# Side-chain changes in a minibinder against a four helix bundle protein

The target is a four helix bundle protein from Cyanophyceae.

Target sequence: MNVSTLSTTHPTARQRRLKAIVKCLVIELGYLEYCLAEGWEDDHVQTAAVSLDTAIDCLNEHLSS

Starting binder sequence: NARLEKAAKREIEKMLRLFQNILKEIKEKEEEEEEEEEEEEEIKEELEELKEDIKALMIMAKKFDEEAYRELEELLEEVERRLQ

Here is the predicted structure of the unmutated complex.
């Protein structure tokens, strides 16, 4: 048994993981945006939402390449 | 609530971009020369999963983002064609 299965699976598993991460981040961003819309505006919550928004875009850019 | 609607629209559009990226990867797998039966099965499973994800997002998009809904319809049609 050689390591080729692990090597080939690692890139595929990594991409699958990244897709799942994007899905999760969008869901969590939705919750933060809900909090902001309900008037729970806090500088840290706003900063977290902006940061998540950016991270999602970066990951989507990576996945599109 | 206008703020929530705008947030939903942004989130739908990020998911749409993700689905476009997934389909692009599937197309690249399909374009590889000679596919073995196991690879064809895996590709079909990925297309089936993407199809269901698209349908689920279309429910939300119909309510919050008409433009994204139309893009999802086109994506769904392409996925369904590849499953035939």
């Amino acid at each position: 048994m050689n390591v080729s299965t692990l090597s080939t699976t690692h890139p595929t598993a990594r991409q699958r993981r990244l897709k799942a991460i994007v899905k999760c981040l969008v869901i969590e961003l939705g919750y933060l945006e809900y909090c902001l819309a309900e008037g729970w505006e806090d500088d840290h919550v706003q900063t977290a939402a902006v940061s998540l928004d950016t991270a999602i875009d970066c990951l989507n850019e990576h996945l599109s390449s | 609530n206008a703020r929530l609607e705008k947030a939903a629209k942004r989130e739908i559009e990020k998911m749409l971009r993700l689905f476009q990226n997934i389909l692009k990867e599937i197309k690249e797998k399909e374009e590889e020369e000679e596919e073995e039966e196991e690879e064809e099965e895996e590709i079909k499973e990925e297309l089936e999963e993407l199809k269901e994800d698209i349908k689920a997002l279309m429910i939300m998009a119909k309510k919050f983002d008409e433009e994204a809904y139309r893009e999802l319809e086109e994506l769904l049609e392409e996925v369904e064609r590849r499953l035939q």

Every structure and outcome here is computed, with each verdict resting on a predicted interface and none on an experiment.

## Round 1: Lys14→Trp

Lys14→Trp, in the binder's first helix, is predicted to weaken binding severely. The lysine lies against target Asp53 and Ile56 and forms salt bridges with target Asp53 and Asp57. With tryptophan, the binder can no longer be placed reliably, perhaps because a bulky, neutral indole fits this acidic patch poorly. The starting design remains the running best.

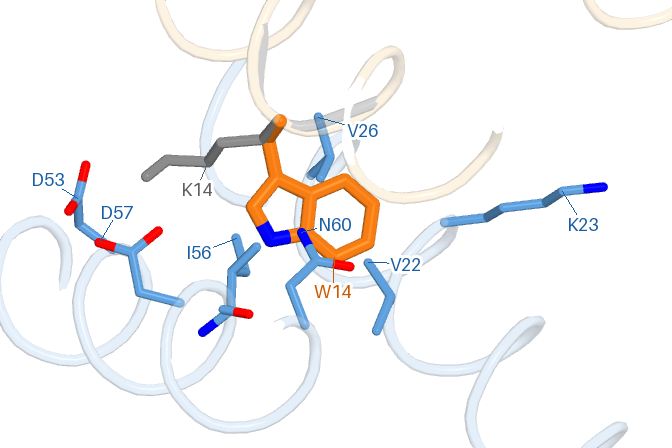
Lys14→Trp overlaid on the earlier pose near target Asp53, Ile56 and Asp57, with the old side chain gray, the new one orange and target residues blue. Here and below, any dashes link polar atoms that lie close in one sampled model; the text counts only contacts that most of the models share.

## Round 2: Ala7→Arg

With Ala7→Arg, predicted affinity falls steeply. This first-helix alanine rests against target Glu33, so an arginine might seem to offer a salt bridge, yet no dependable complex emerges. There may simply be too little room for a long side chain, and alanine stays.

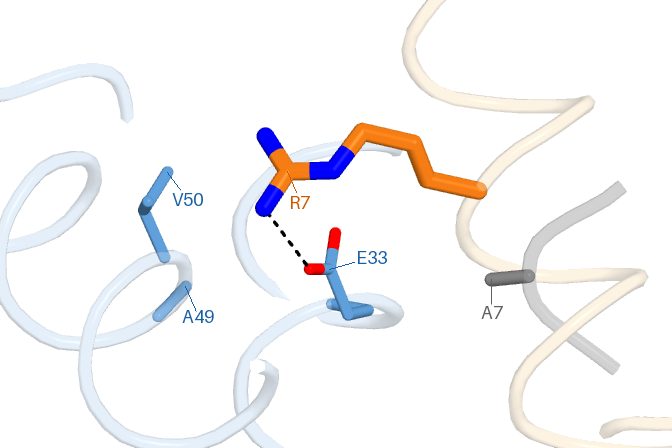
Ala7→Arg beside target Glu33, Ala49 and Val50.

## Round 3: Glu11→Trp + Asn21→Ser

Glu11→Trp + Asn21→Ser sends computed binding sharply down. In the running best, binder Glu11 meets target Val26 and the backbone of Gly30. Further along the helix, Asn21 hydrogen-bonds to target Asn60 and contacts Leu63 and Ser64. The variant's placement is uncertain, and either the added bulk or the shortened polar side chain could be responsible. Neither change is kept.

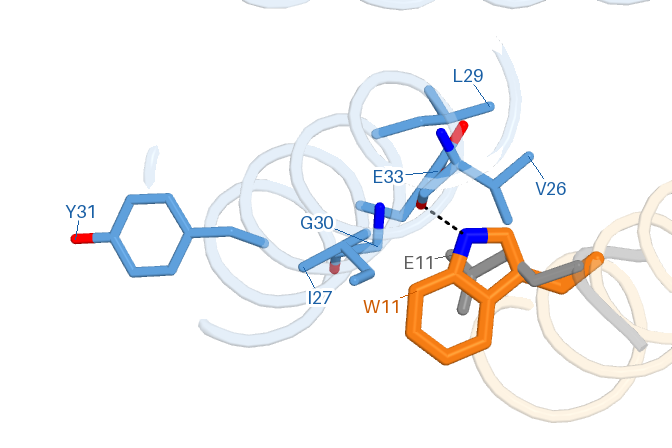
Glu11→Trp among target Val26, Leu29, Gly30 and Glu33.

## Round 4: Glu25→Asp

Glu25→Asp is predicted to strengthen binding and enters the running best. The first-helix glutamate forms a salt bridge with target Lys19; aspartate preserves it and also nestles against that lysine. Removing a methylene plausibly lets the same charge pair sit more snugly.

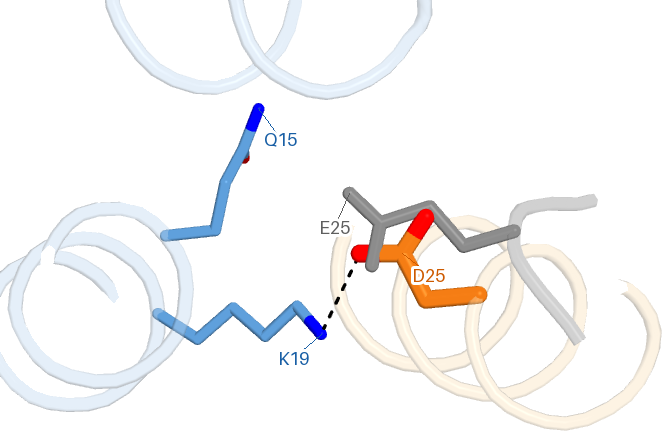
Glu25→Asp with target Gln15 and Lys19.

## Round 5: Arg17→Trp + Leu75→Met

With Arg17→Trp + Leu75→Met, the modelled interface improves, and both changes carry forward. Binder Arg17 lies along target Asn60 and Glu61, pairing with the latter's charge and hydrogen-bonding to Ser64. Tryptophan gives up the salt bridge but retains the other contacts and extends across target Asp57. Nearby, binder Asn21 gains a hydrogen bond to target Ser64, while binder Asp25 loses its close packing with target Lys19.

Position 75, in the binder's third helix, makes no persistent target contact with either side chain. The broad indole is therefore the likelier contributor, although the two changes are never separated.

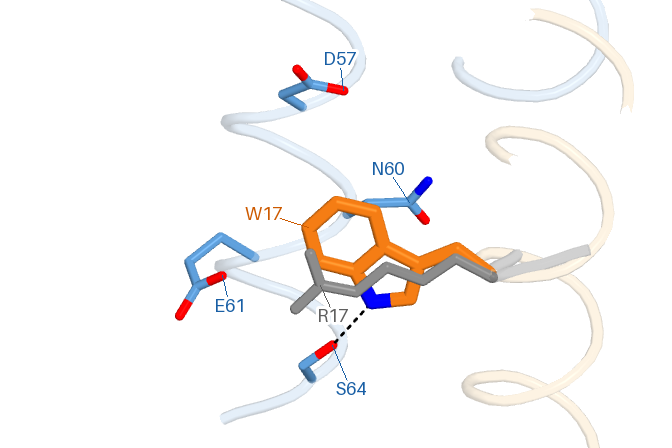
Arg17→Trp alongside target Asp57, Asn60, Glu61 and Ser64.

## Round 6: Leu4→Gln + Arg10→Tyr

Leu4→Gln + Arg10→Tyr brings a large fall in predicted affinity and is discarded. Binder Leu4 makes a nonpolar contact with target Ala37, and binder Arg10 bridges target Glu33 and Asp53. The pair makes one site polar and strips the charge from the other. Either could hurt, and the resulting complex is too uncertain to show which.

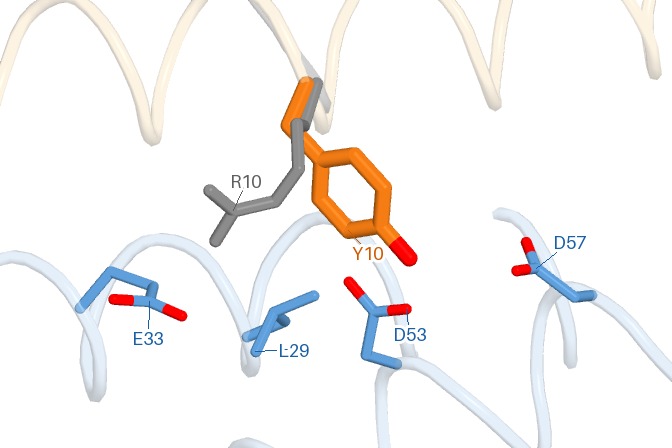
Arg10→Tyr overlaid on the earlier pose near target Glu33, Asp53 and Asp57.

## Round 7: Asn1→Leu + Leu18→Asp

After Asn1→Leu + Leu18→Asp, the modelled interface deteriorates badly, so neither is retained. Asn1, at the binder's tip, only grazes target Ala37, whereas Leu18 sits against target Lys19, Val22 and Lys23. No trustworthy arrangement is found for the variant. Forcing a carboxylate among the valine and the lysines' hydrocarbon stems is a likely cost, though this round does not isolate it.

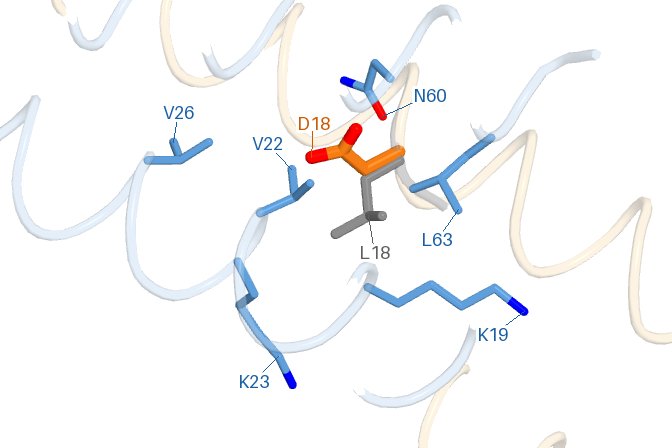
Leu18→Asp overlaid on the earlier pose near target Lys19, Val22 and Lys23.

## Round 8: Asp53→Pro

Asp53→Pro, in the binder's second helix, is predicted to weaken binding greatly. The binder's aspartate forms a salt bridge with target Lys23. Proline removes that charge and tends to disrupt helices, either of which might explain why the variant has no well-defined docking. Aspartate stays.

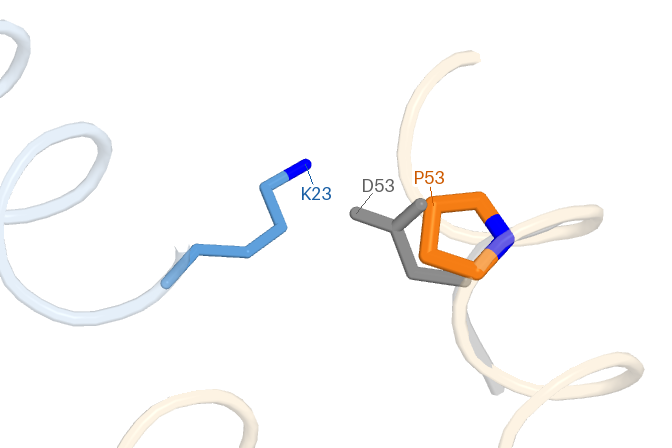
Binder Asp53→Pro overlaid on the earlier pose beside target Lys23.

## Round 9: Lys14→His

Lys14→His leaves computed binding about level, and the running best keeps lysine. Histidine loses the salt bridges but hydrogen-bonds to target Asp57, stays against Asp53 and Ile56, and reaches Val26. Meanwhile binder Arg10 picks up a salt bridge with target Asp57, and binder Met15 meets target Ile27. These gains appear to offset the loss.

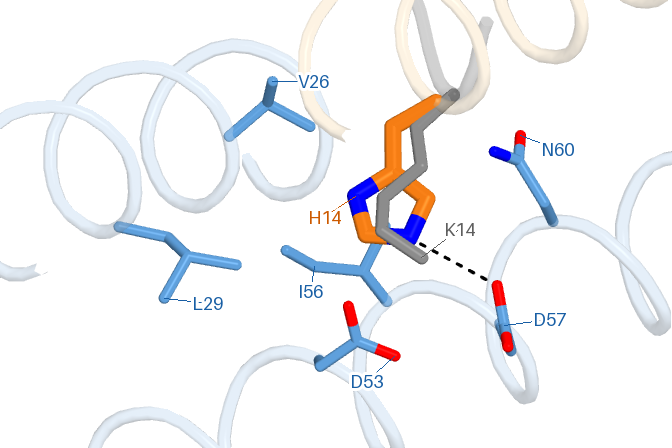
Lys14→His among target Val26, Asp53, Ile56 and Asp57.

## Round 10: Leu18→Val

With Leu18→Val, predicted affinity drops heavily. Valine still touches target Val22 and Lys23 but no longer reaches Lys19. Binder Asn21 also loses its packing against target Ser64, although binder Lys14 gains contact with target Val26. Hydrophobicity alone seems insufficient at position 18, and leucine is retained.

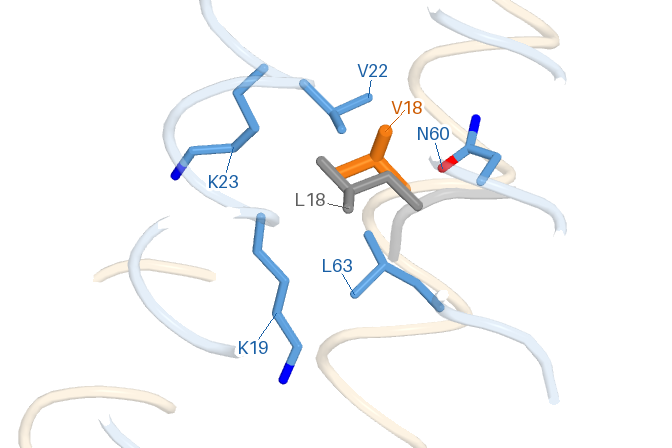
Leu18→Val facing target Lys19, Val22 and Lys23.

## Round 11: Glu11→Val

Glu11→Val raises predicted affinity and joins the running best. The glutamate touches target Val26 but sits close to the like charge of target Glu33. Valine instead settles against target Leu29 and Gly30, and binder Lys14 gains contacts with target Val26 and Leu29. The benefit probably combines relief from repulsion with a compact fit on a nonpolar surface.

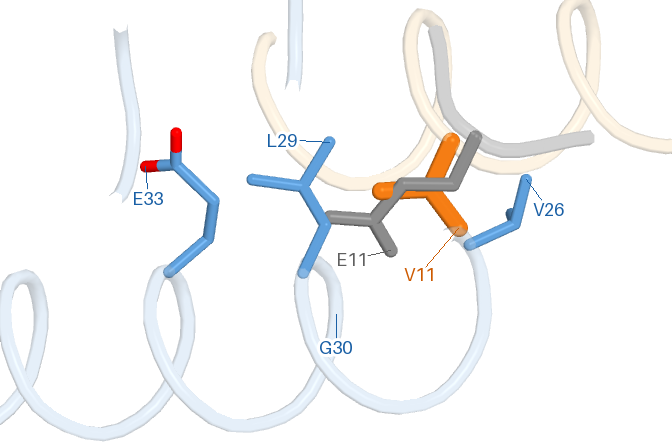
Glu11→Val beside target Val26, Leu29, Gly30 and Glu33.

## Round 12: Lys14→Asn

Lys14→Asn makes computed binding plunge, so lysine stays. By now it spans target Val26, Leu29 and Ile56 while pairing with Asp53 and Asp57; the asparagine variant has no convincing bound position. Since histidine is tolerated, lost charge is unlikely to be the whole explanation. Asparagine may be too small to supply both packing and polar contact.

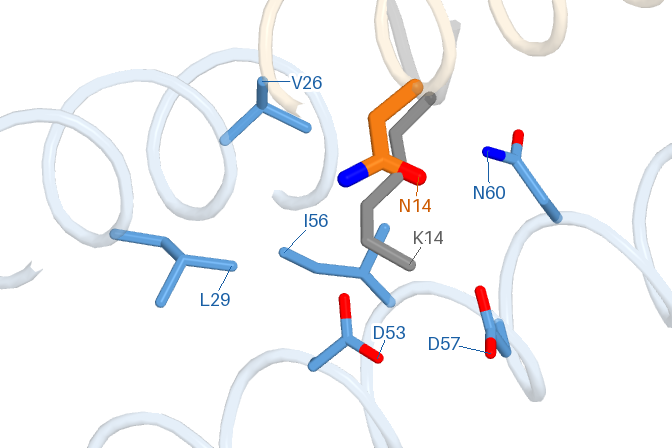
Lys14→Asn with target Val26, Leu29, Asp53, Ile56 and Asp57.

## Round 13: Lys29→Arg + Glu66→Pro

Lys29→Arg + Glu66→Pro has little effect on predicted affinity and is not adopted. Neither original residue, in the binder's first and third helices respectively, engages the target consistently. The arginine approaches the like charge of target Lys19, and the proline makes no lasting target contact. Their peripheral locations may explain the tolerance.

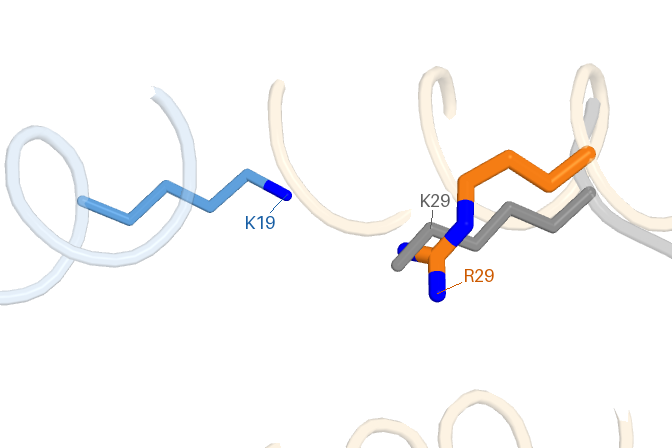
Lys29→Arg near target Lys19.

## Round 14: Leu18→Met

With Leu18→Met, the modelled interface deteriorates sharply, and leucine stays. Like valine, methionine keeps target Val22 and Lys23 but loses Lys19. Other contacts go too: binder Leu4 with target Tyr34, binder Val11 with target Gly30, and binder Glu49's salt bridge with target Lys23. Methionine has ample length, which suggests that leucine's branched shape matters.

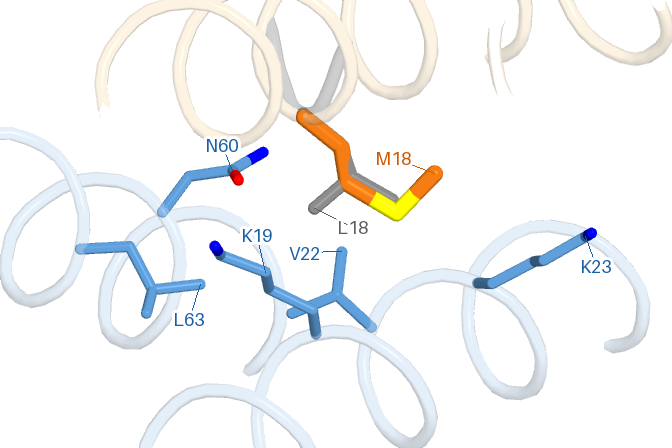
Leu18→Met opposite target Lys19, Val22 and Lys23.

## Round 15: Leu4→Ile

Leu4→Ile is predicted to leave binding essentially unchanged and is not carried forward. Isoleucine holds target Ala37 but lets go of Tyr34. Binder Arg3 loses its hydrogen bond to target Gln46, and binder Val11 its contact with target Gly30. The contacts do not explain why these losses cost so little.

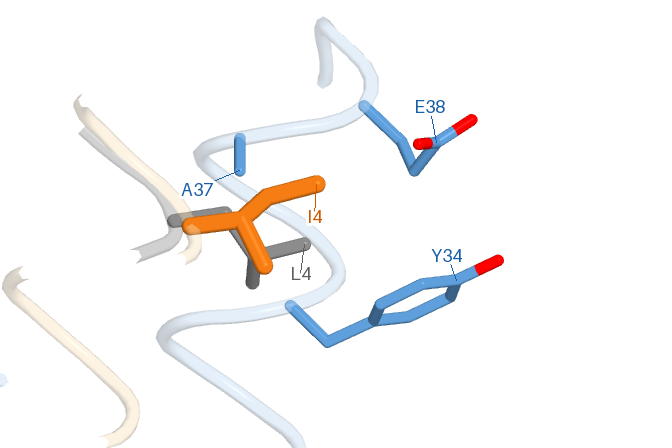
Leu4→Ile next to target Tyr34, Ala37 and Glu38.

## Round 16: Leu18→Tyr

With Leu18→Tyr, computed binding goes down, though less drastically than with the other replacements here. Tyrosine maintains contact with target Lys19, Val22 and Lys23 and adds a hydrogen bond to the Lys19 backbone. However, binder Met15 loses touch with target Lys23, and binder Lys29 nears the like charge of target Lys19. Holding on to Lys19 may soften the penalty of accommodating a larger ring. Leucine remains.

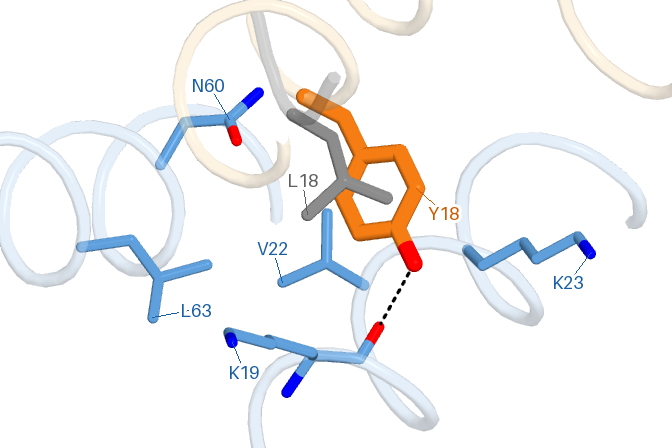
Leu18→Tyr against target Lys19, Val22 and Lys23.

## The final design

The overall best comes from round 11 and carries Glu11→Val + Arg17→Trp + Glu25→Asp + Leu75→Met. Its predicted binding is far stronger than the starting design's, and its interface is modelled with confidence.

Final binder sequence: NARLEKAAKRVIEKMLWLFQNILKDIKEKEEEEEEEEEEEEEIKEELEELKEDIKALMIMAKKFDEEAYRELEEMLEEVERRLQ

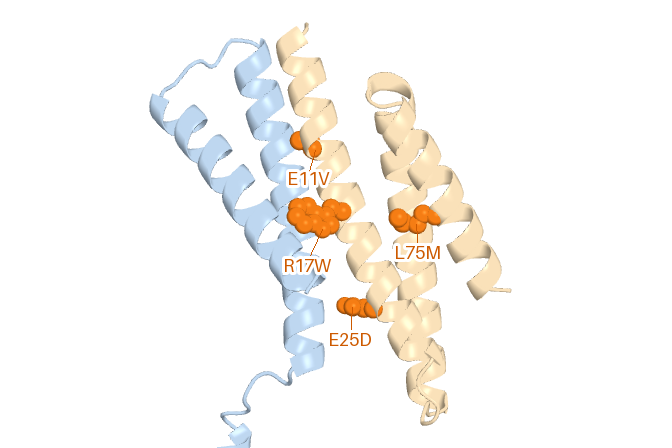
The whole final complex, with the target pale blue, the binder pale orange and side chains that differ from the start as orange spheres.

## What this target wants from a binder

The predictions favor an interface carried by the binder's first helix, with a closely fitted centre. Position 18 prefers leucine, against target Lys19, Val22 and Lys23. Position 14 suits lysine or histidine, which combine packing with a polar link to target Asp57. Alanine is favored at 7, compact nonpolar valine at 11, and aspartate at 25, opposite target Lys19.

Evidence for binder Trp17 across target Asp57, Asn60 and Glu61 comes only from a paired change, as does that for the charge of binder Arg10 and the hydrogen bonds of binder Asn21. Position 4 accepts leucine or isoleucine. The second helix supplies acidic partners: binder Glu42 for target Arg16, and binder Glu49 and Asp53 for target Lys23.

The predictions argue against arginine at binder position 7, an acid at 11, tryptophan or asparagine at 14, proline at 53, and even conservative-looking substitutes for Leu18.